# Minibinder designs against thiamine-phosphate synthase

The target was thiamine-phosphate synthase from Pseudomonadota.

Target sequence: MNNSFLQLMLVTNKHNIPTDAYLQFVEACLKAGVTSVQLREKSLQLKQFLQFGQSLKYLLDSYNVPLIVNDQLEACIKLKANGIHLGQSDTPITTARAALGPDKIIGLSVNTITEAQNAQTYSQSIDYIGVGPIFPTNNKPNVQTVWGLTGLTQVALLSSLPIVAIGGIDTDNAASVMRAGATGIAAIGLFHNAQDPFLITKNLITIITKANQ

Starting binder: MREAKARRFLRKKYRLYRRFFGEGLSRAEAQRRFRELILEFRPFGAFDPDDPEEARAFEAFVRDPAFFALDLD

The two are predicted to dock like this:
Amino acid sequence: MNNSFLQLMLVTNKHNIPTDAYLQFVEACLKAGVTSVQLREKSLQLKQFLQFGQSLKYLLDSYNVPLIVNDQLEACIKLKANGIHLGQSDTPITTARAALGPDKIIGLSVNTITEAQNAQTYSQSIDYIGVGPIFPTNNKPNVQTVWGLTGLTQVALLSSLPIVAIGGIDTDNAASVMRAGATGIAAIGLFHNAQDPFLITKNLITIITKANQ
Amino acid sequence: MREAKARRFLRKKYRLYRRFFGEGLSRAEAQRRFRELILEFRPFGAFDPDDPEEARAFEAFVRDPAFFALDLD
Repeated sequence: MNNSFLQLMLVTNKHNIPTDAYLQFVEACLKAGVTSVQLREKSLQLKQFLQFGQSLKYLLDSYNVPLIVNDQLEACIKLKANGIHLGQSDTPITTARAALGPDKIIGLSVNTITEAQNAQTYSQSIDYIGVGPIFPTNNKPNVQTVWGLTGLTQVALLSSLPIVAIGGIDTDNAASVMRAGATGIAAIGLFHNAQDPFLITKNLITIITKANQ
Repeated sequence: MREAKARRFLRKKYRLYRRFFGEGLSRAEAQRRFRELILEFRPFGAFDPDDPEEARAFEAFVRDPAFFALDLD
């Protein structure tokens, strides 16, 4: 599987925005160059999650952009999503691979060097690792331990898996994140807080593409 | 075959190392410090997780003094 879908990943944060309006926002980012979307909506009940997910899947299919479901294996299957992204305490990798088959994308978040090393033993079963937060951010209100550029590079030096970096990344620091060894960047607030989501996305993918040259 | 795979892996990681850590270092010093990091982090399972003997051969390759004769730039 090529890694182009990792270049720029939008993580959803629909909140209370009506579905049609939210999909217009997502479509602006798709037109600007988002390469994958992760459906992450912790507050939606399963029925609402699937209804929104189906609408999102239809939109993404028209741009040939993969949908990655956060955590929920059943939803990934029901939506016929292109993949799943897992945390350390979520569905085990072996269970997810068995249920999804050999062709679906599986990503794994790692929080420590030890977890990054352990992830390498699954390199035939997962497609990428997520490393974050890189910089301080308010989008995850938990205790904030940050990797920094040094930590990101340490993971990149040990990893055979491509890395998606997330957390506190914006157009001012994205180039440094790519130089530190990230394959791509995922973001939440960068897209959702922008005055012009199309323009910020276009600028960000330009920086990422230059760094990958 | 094993040497070609090991060389490709090392060149990829060395280019990353030079970009981030190696500013201002001579080629010899950068390569020496890079080797120390590779041995410290022990990415040998990441090199080939399906073949433990290849990982061991890679470690032996990195530990061999001939490592310093490699052109990793």

All structures and outcomes described here were computed, not measured, and real binding may differ.

## Helix 2 and the loop that follows it

The first design, L37I/A46V/P49E, had lower predicted affinity than the starting binder, which remained the reference. In the starting structure, binder L37 in helix 2 only grazed target L157. In the following loop, A46 rested against target Q120, and P49 made marginal contact with target Q120, S123 and Q124. The variant could not be placed on the target with confidence, so its new contacts were unknown. Branched side chains at 37 and 46, or the loss of a rigid proline, might have disturbed the local shape, but no single substitution could be blamed.

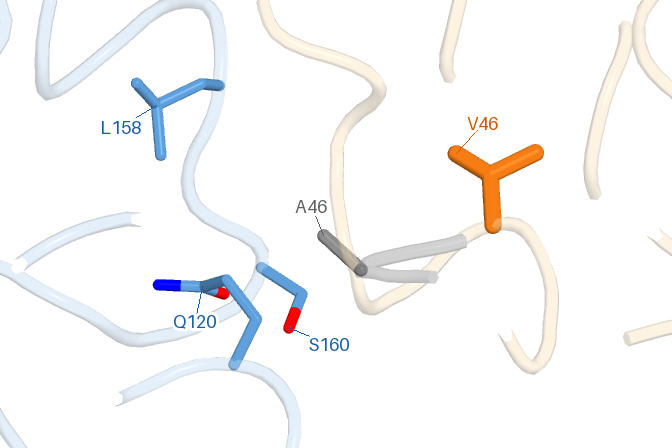
A46V near target Q120, L158 and S160, with the variant laid onto the earlier design's pose, the old side chain in gray, the new one in orange and target residues in blue. In every panel, a dashed line is a polar contact in that particular model; the text goes by what most predictions agree on, which may be fewer bonds.

F41L/F47H/D50T raised predicted affinity and became the reference. Binder F41 in helix 2 had lain against target Q154 and L158, with a backbone hydrogen bond to Q117. L41 kept these interactions and also reached target I113 and L157, suggesting that leucine fitted this largely nonpolar patch better than a flat ring. Loop position 47 had no lasting target contact as either residue. T50 gave up the hydrogen bond and packing that D50 had made with target Q124 and only brushed T121, while binder F44 settled against target Q120. The leucine was a plausible source of the gain, but all three substitutions were tested, and carried forward, together.

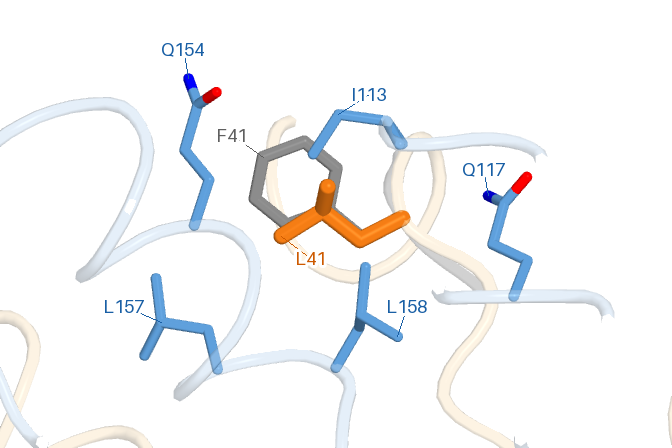
F41L with target I113, Q117, Q154, L157 and L158.

## Helix 1 and helix 2 contacts

With F20M, predicted affinity rose again, and this design took over as the reference. In binder helix 1, F20 had contacted target L149, T150, T153 and A180. M20 kept T153 and A180, left L149 and T150, and picked up R179. Methionine is nonpolar but narrower and more flexible than phenylalanine, which may have let it follow the surface between these helical parts of the target more closely.

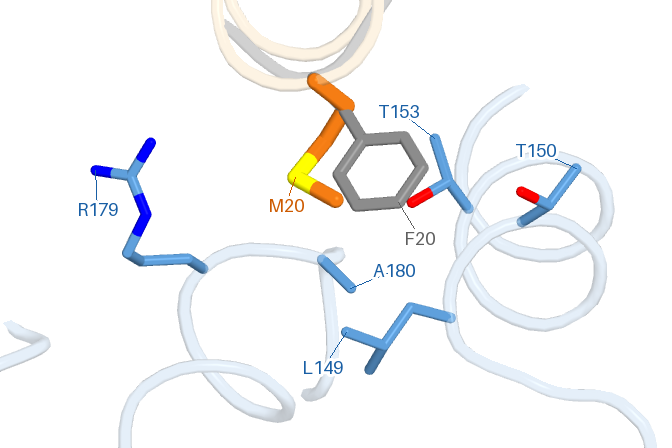
F20M with target L149, T150, T153, R179 and A180.

Predicted affinity was much lower for A6L/L41H/H47Y, and none of its substitutions was kept. Binder positions 6, in helix 1, and 47, in the loop, made no sustained contact with the target before or after. H41 formed a hydrogen bond to target Q117 but lost the leucine's packing against I113, Q154, L157 and L158, while binder F21 gained contact with L157. A polar ring on a nonpolar patch was the likeliest cause of the drop, although this design did not isolate it.

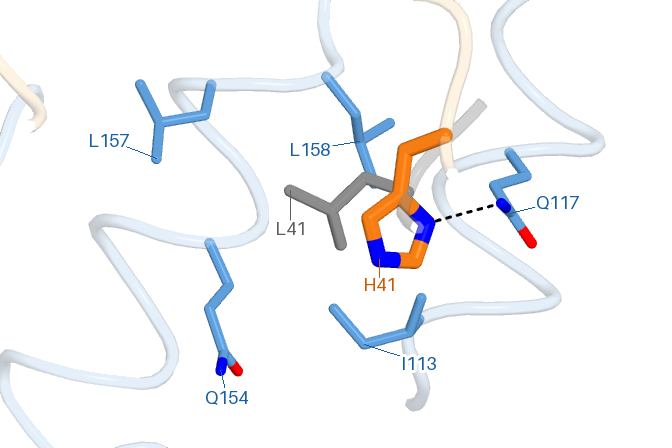
L41H with target I113, Q117, Q154, L157 and L158.

## Along helix 1 and at the N-terminus

L16I left predicted affinity about the same, so the reference kept its leucine. Binder L16 in helix 1 had spread across target T153, A156, L157, A180 and G181, whereas I16 touched only L157. Isoleucine is similarly hydrophobic but branches closer to the backbone, which could account for its different reach. The contacts did not explain why the smaller footprint carried no evident cost.

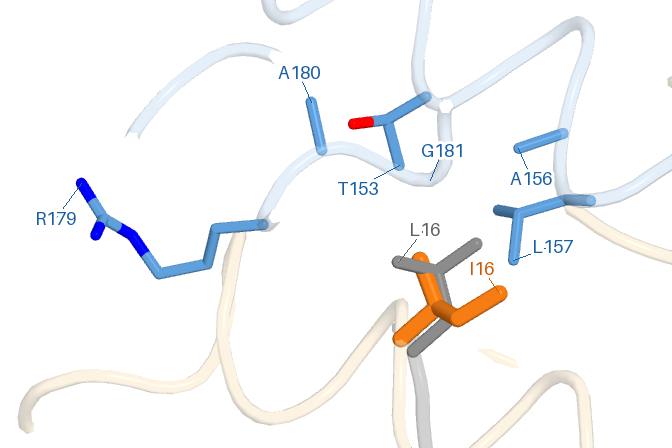
L16I with target T153, A156, L157, R179, A180 and G181.

Predicted affinity was also essentially unchanged by M1S, which was not adopted. Neither methionine nor serine at the binder's N-terminus engaged the target consistently, in keeping with a position that had little bearing on the interface.

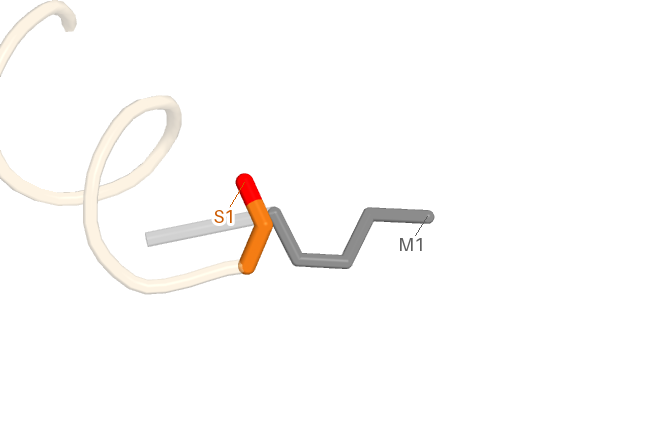
M1S, with no target residue close enough to be drawn.

R19W lowered predicted affinity and was set aside. Binder R19 in helix 1 had lain against target R179 and formed a hydrogen bond to its backbone, despite the closeness of their positive charges. W19 still lay against R179, and binder M20 gained contact with target L149, but the hydrogen bond was gone. That bond may have been worth more than relief from the charge repulsion.

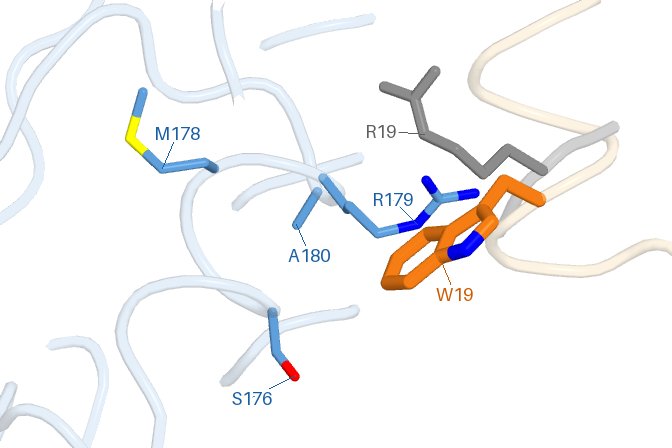
R19W with target S176, M178, R179 and A180.

For Y17R, predicted affinity fell far below that of the reference, and the tyrosine stayed. Binder Y17 in helix 1 had rested on target L157. The arginine variant had no reliable modelled placement, so its contacts could not be read. An aromatic ring can cover an exposed leucine well, and a flexible, charged side chain was probably a poor replacement.

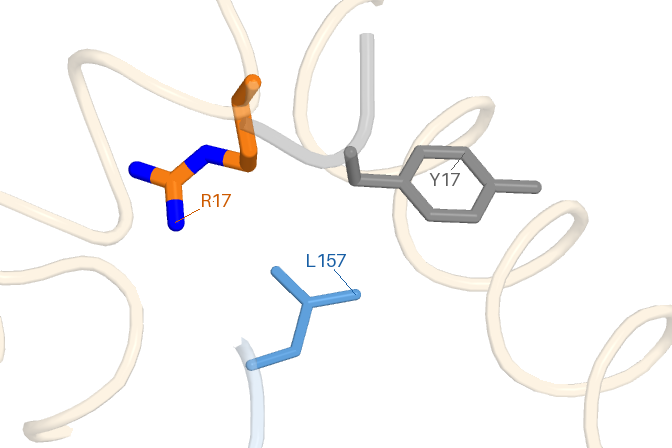
Y17R with target L157.

M20Y gave lower predicted affinity, leaving methionine in place. Binder Y20 returned to the target residues that phenylalanine had touched, L149, T150, T153 and A180, and lost the methionine's contact with R179. It also formed hydrogen bonds with target T150, including to its backbone, but these did not translate into a gain. Both aromatic residues had now fared worse than methionine, suggesting that a slim, flexible side chain suited this site better than a ring.

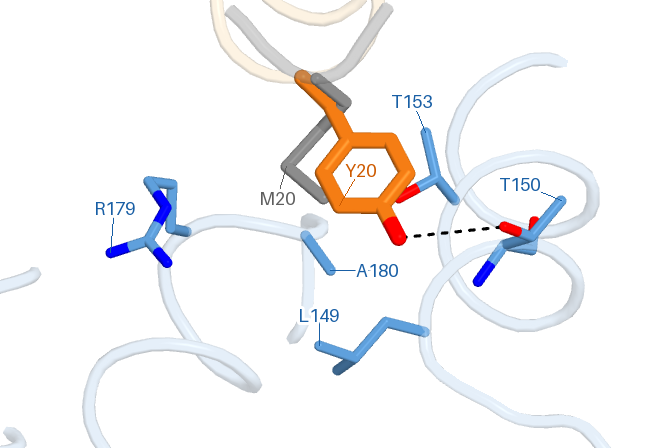
M20Y with target L149, T150, T153, R179 and A180.

Y17I brought a large drop in predicted affinity and was discarded. Binder I17 still contacted target L157, as the tyrosine had, but the neighbouring binder L16 lost its own contact with that residue. Hydrophobic character alone was evidently not enough. Taken with Y17R, this suggested that the size and shape of the tyrosine helped hold helix 1 against L157.

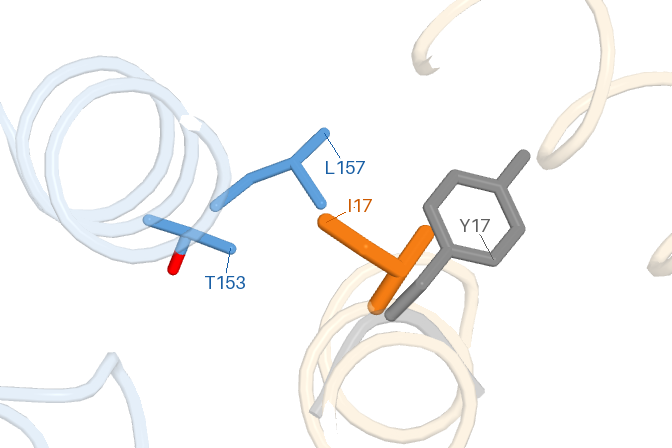
Y17I with target T153 and L157.

## The patch around target L157 and L158, and its surroundings

Predicted affinity was far lower with L41E, so the reference retained L41. Binder E41 formed a hydrogen bond to target Q117 and still touched L158, but no longer packed against I113, Q154 or L157. Binder F21 gained contact with L157, as it had in the design containing H41. This single substitution showed that position 41 mattered in its own right. A carboxylate is costly to draw out of water and place among nonpolar side chains, and the bond to Q117 apparently could not repay that cost or the lost packing.

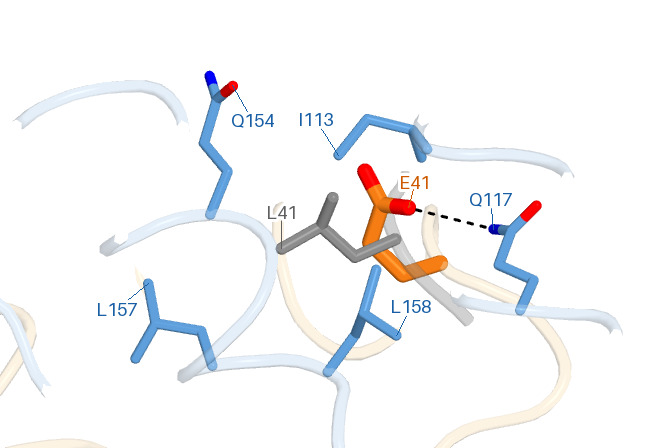
L41E with target I113, Q117, Q154, L157 and L158.

A6F produced higher predicted affinity and was carried forward in the new reference. Neither alanine nor phenylalanine at this position, early in binder helix 1, made a persistent contact with the target, so the interface contacts did not explain the gain. The larger side chain might have improved packing within the binder, but that remained conjecture.

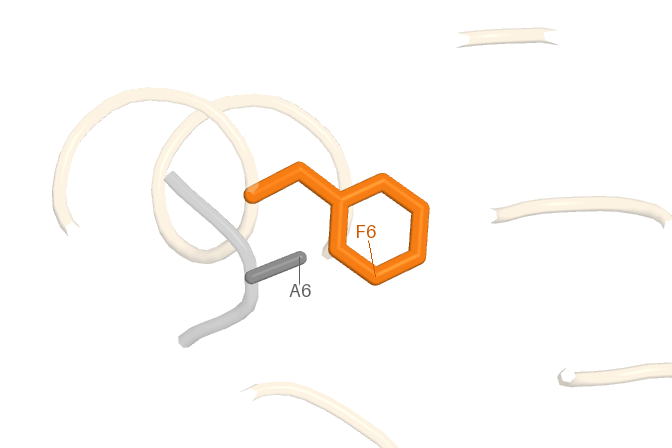
A6F, with no target residue near enough to be shown.

R42F reduced predicted affinity and was not retained. Binder R42, in the loop just after helix 2, had only skimmed target Q117, and F42 made no regular target contact. The larger changes were in neighbouring binder residues: L41 lost target L157, P43 lost target L158, and F44 lost its backbone-to-backbone hydrogen bond with L158. Binder P49 gained contact with target Q120. The arginine therefore seemed to matter indirectly, perhaps by supporting the loop shape that presented its neighbours to the target.

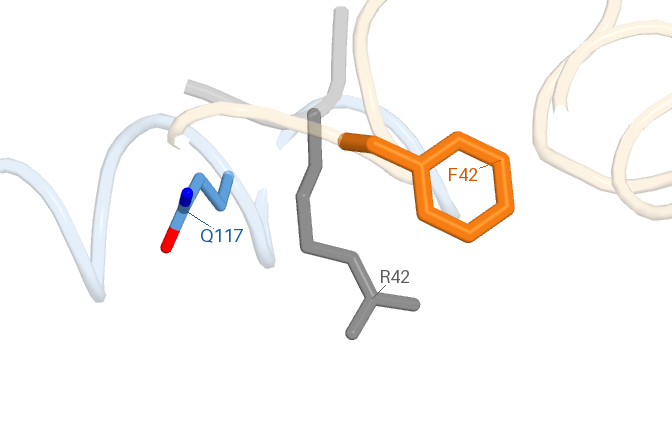
R42F with target Q117.

The combination M20R/F34Y/L41H had much lower predicted affinity, and the reference stood. Binder R20 contacted target L149, T153 and A180 and formed a hydrogen bond to T153, but lacked the methionine's contact with R179. Position 34 in binder helix 2 had no stable target contact as either residue. H41 gave up the leucine's packing and its bond to Q117, retaining only a slight touch on target L158.

Elsewhere, binder F9, K13 and F44 gained contacts with target S160, A156 and A116, respectively, while binder F21 lost target T150. The decline matched the other designs with a polar residue at 41, but the shares of the three substitutions could not be separated.

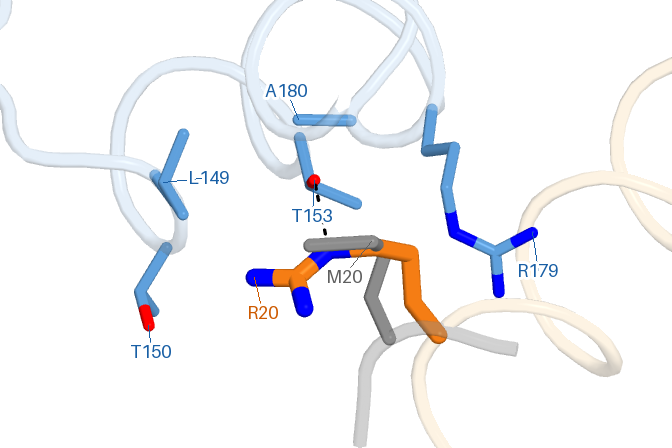
M20R with target L149, T150, T153, R179 and A180.

F9L sharply lowered predicted affinity and was rejected. Binder F9 in helix 1 had made only glancing contact with target L157, yet the leucine variant could not be confidently positioned on the target. So slight a contact did not account for so large a loss. The ring may have supported the binder's own fold or the placement of helix 1.

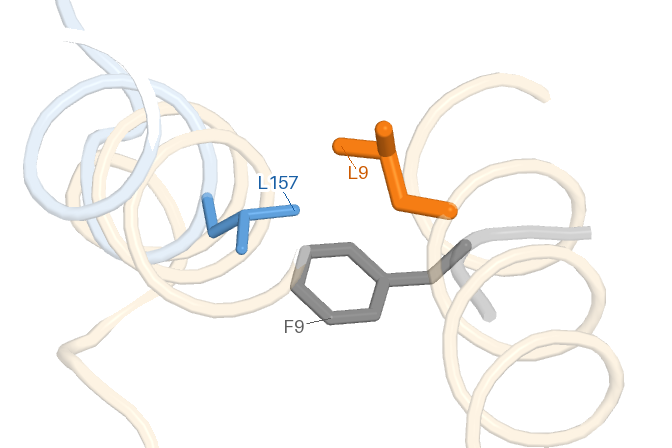
F9L near target L157, with the variant laid onto the earlier design's pose.

## The resulting binder and the target's preferences

The best design overall was A6F/F20M/F41L/F47H/D50T. Its predicted affinity was much higher than that of the starting binder, and its interface was modelled with confidence.

Best binder: MREAKFRRFLRKKYRLYRRMFGEGLSRAEAQRRFRELILELRPFGAHDPTDPEEARAFEAFVRDPAFFALDLD

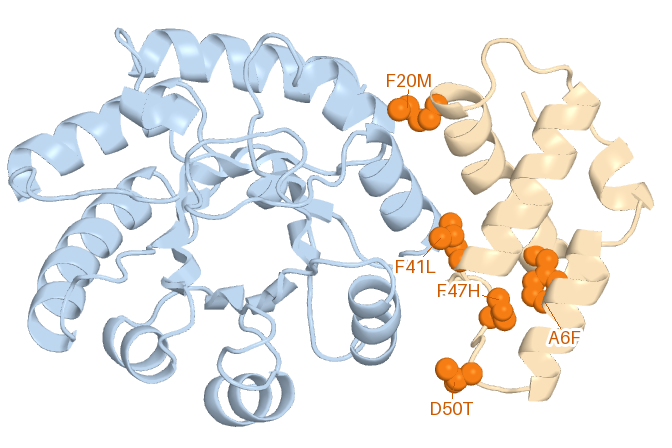
The whole final complex, with the target in pale blue, the binder in pale orange and side chains that differ from the start as orange spheres.

The predictions favored nonpolar coverage of the target surface around T153, L157, L158 and A180. On binder helix 1, this meant tyrosine at 17 against target L157, an aliphatic leucine or isoleucine at 16, and flexible methionine at 20 against target T153, R179 and A180. Arginine was preferred over tryptophan at 19, where it bonded to the backbone of target R179. Binder K13 bonded to the backbone of target A156 and S159, and binder F21 covered target T150 and T153, though neither was varied.

At binder position 41, the predictions favored leucine, which reached target I113, Q154, L157 and L158 while keeping a backbone hydrogen bond to Q117. The adjoining binder loop did better with R42 retained, leaving P43 on target L158 and F44 against Q120 and T121, its backbone bonded to L158. Phenylalanine was preferred at binder positions 6 and 9 despite little or no direct contact.

The predictions argued against polar or charged side chains at 41, aromatic rings at 20, and giving up the rings at 9 and 17. Side-chain hydrogen bonds at 20 and 41 did not make up for the loss of a well-fitted nonpolar residue.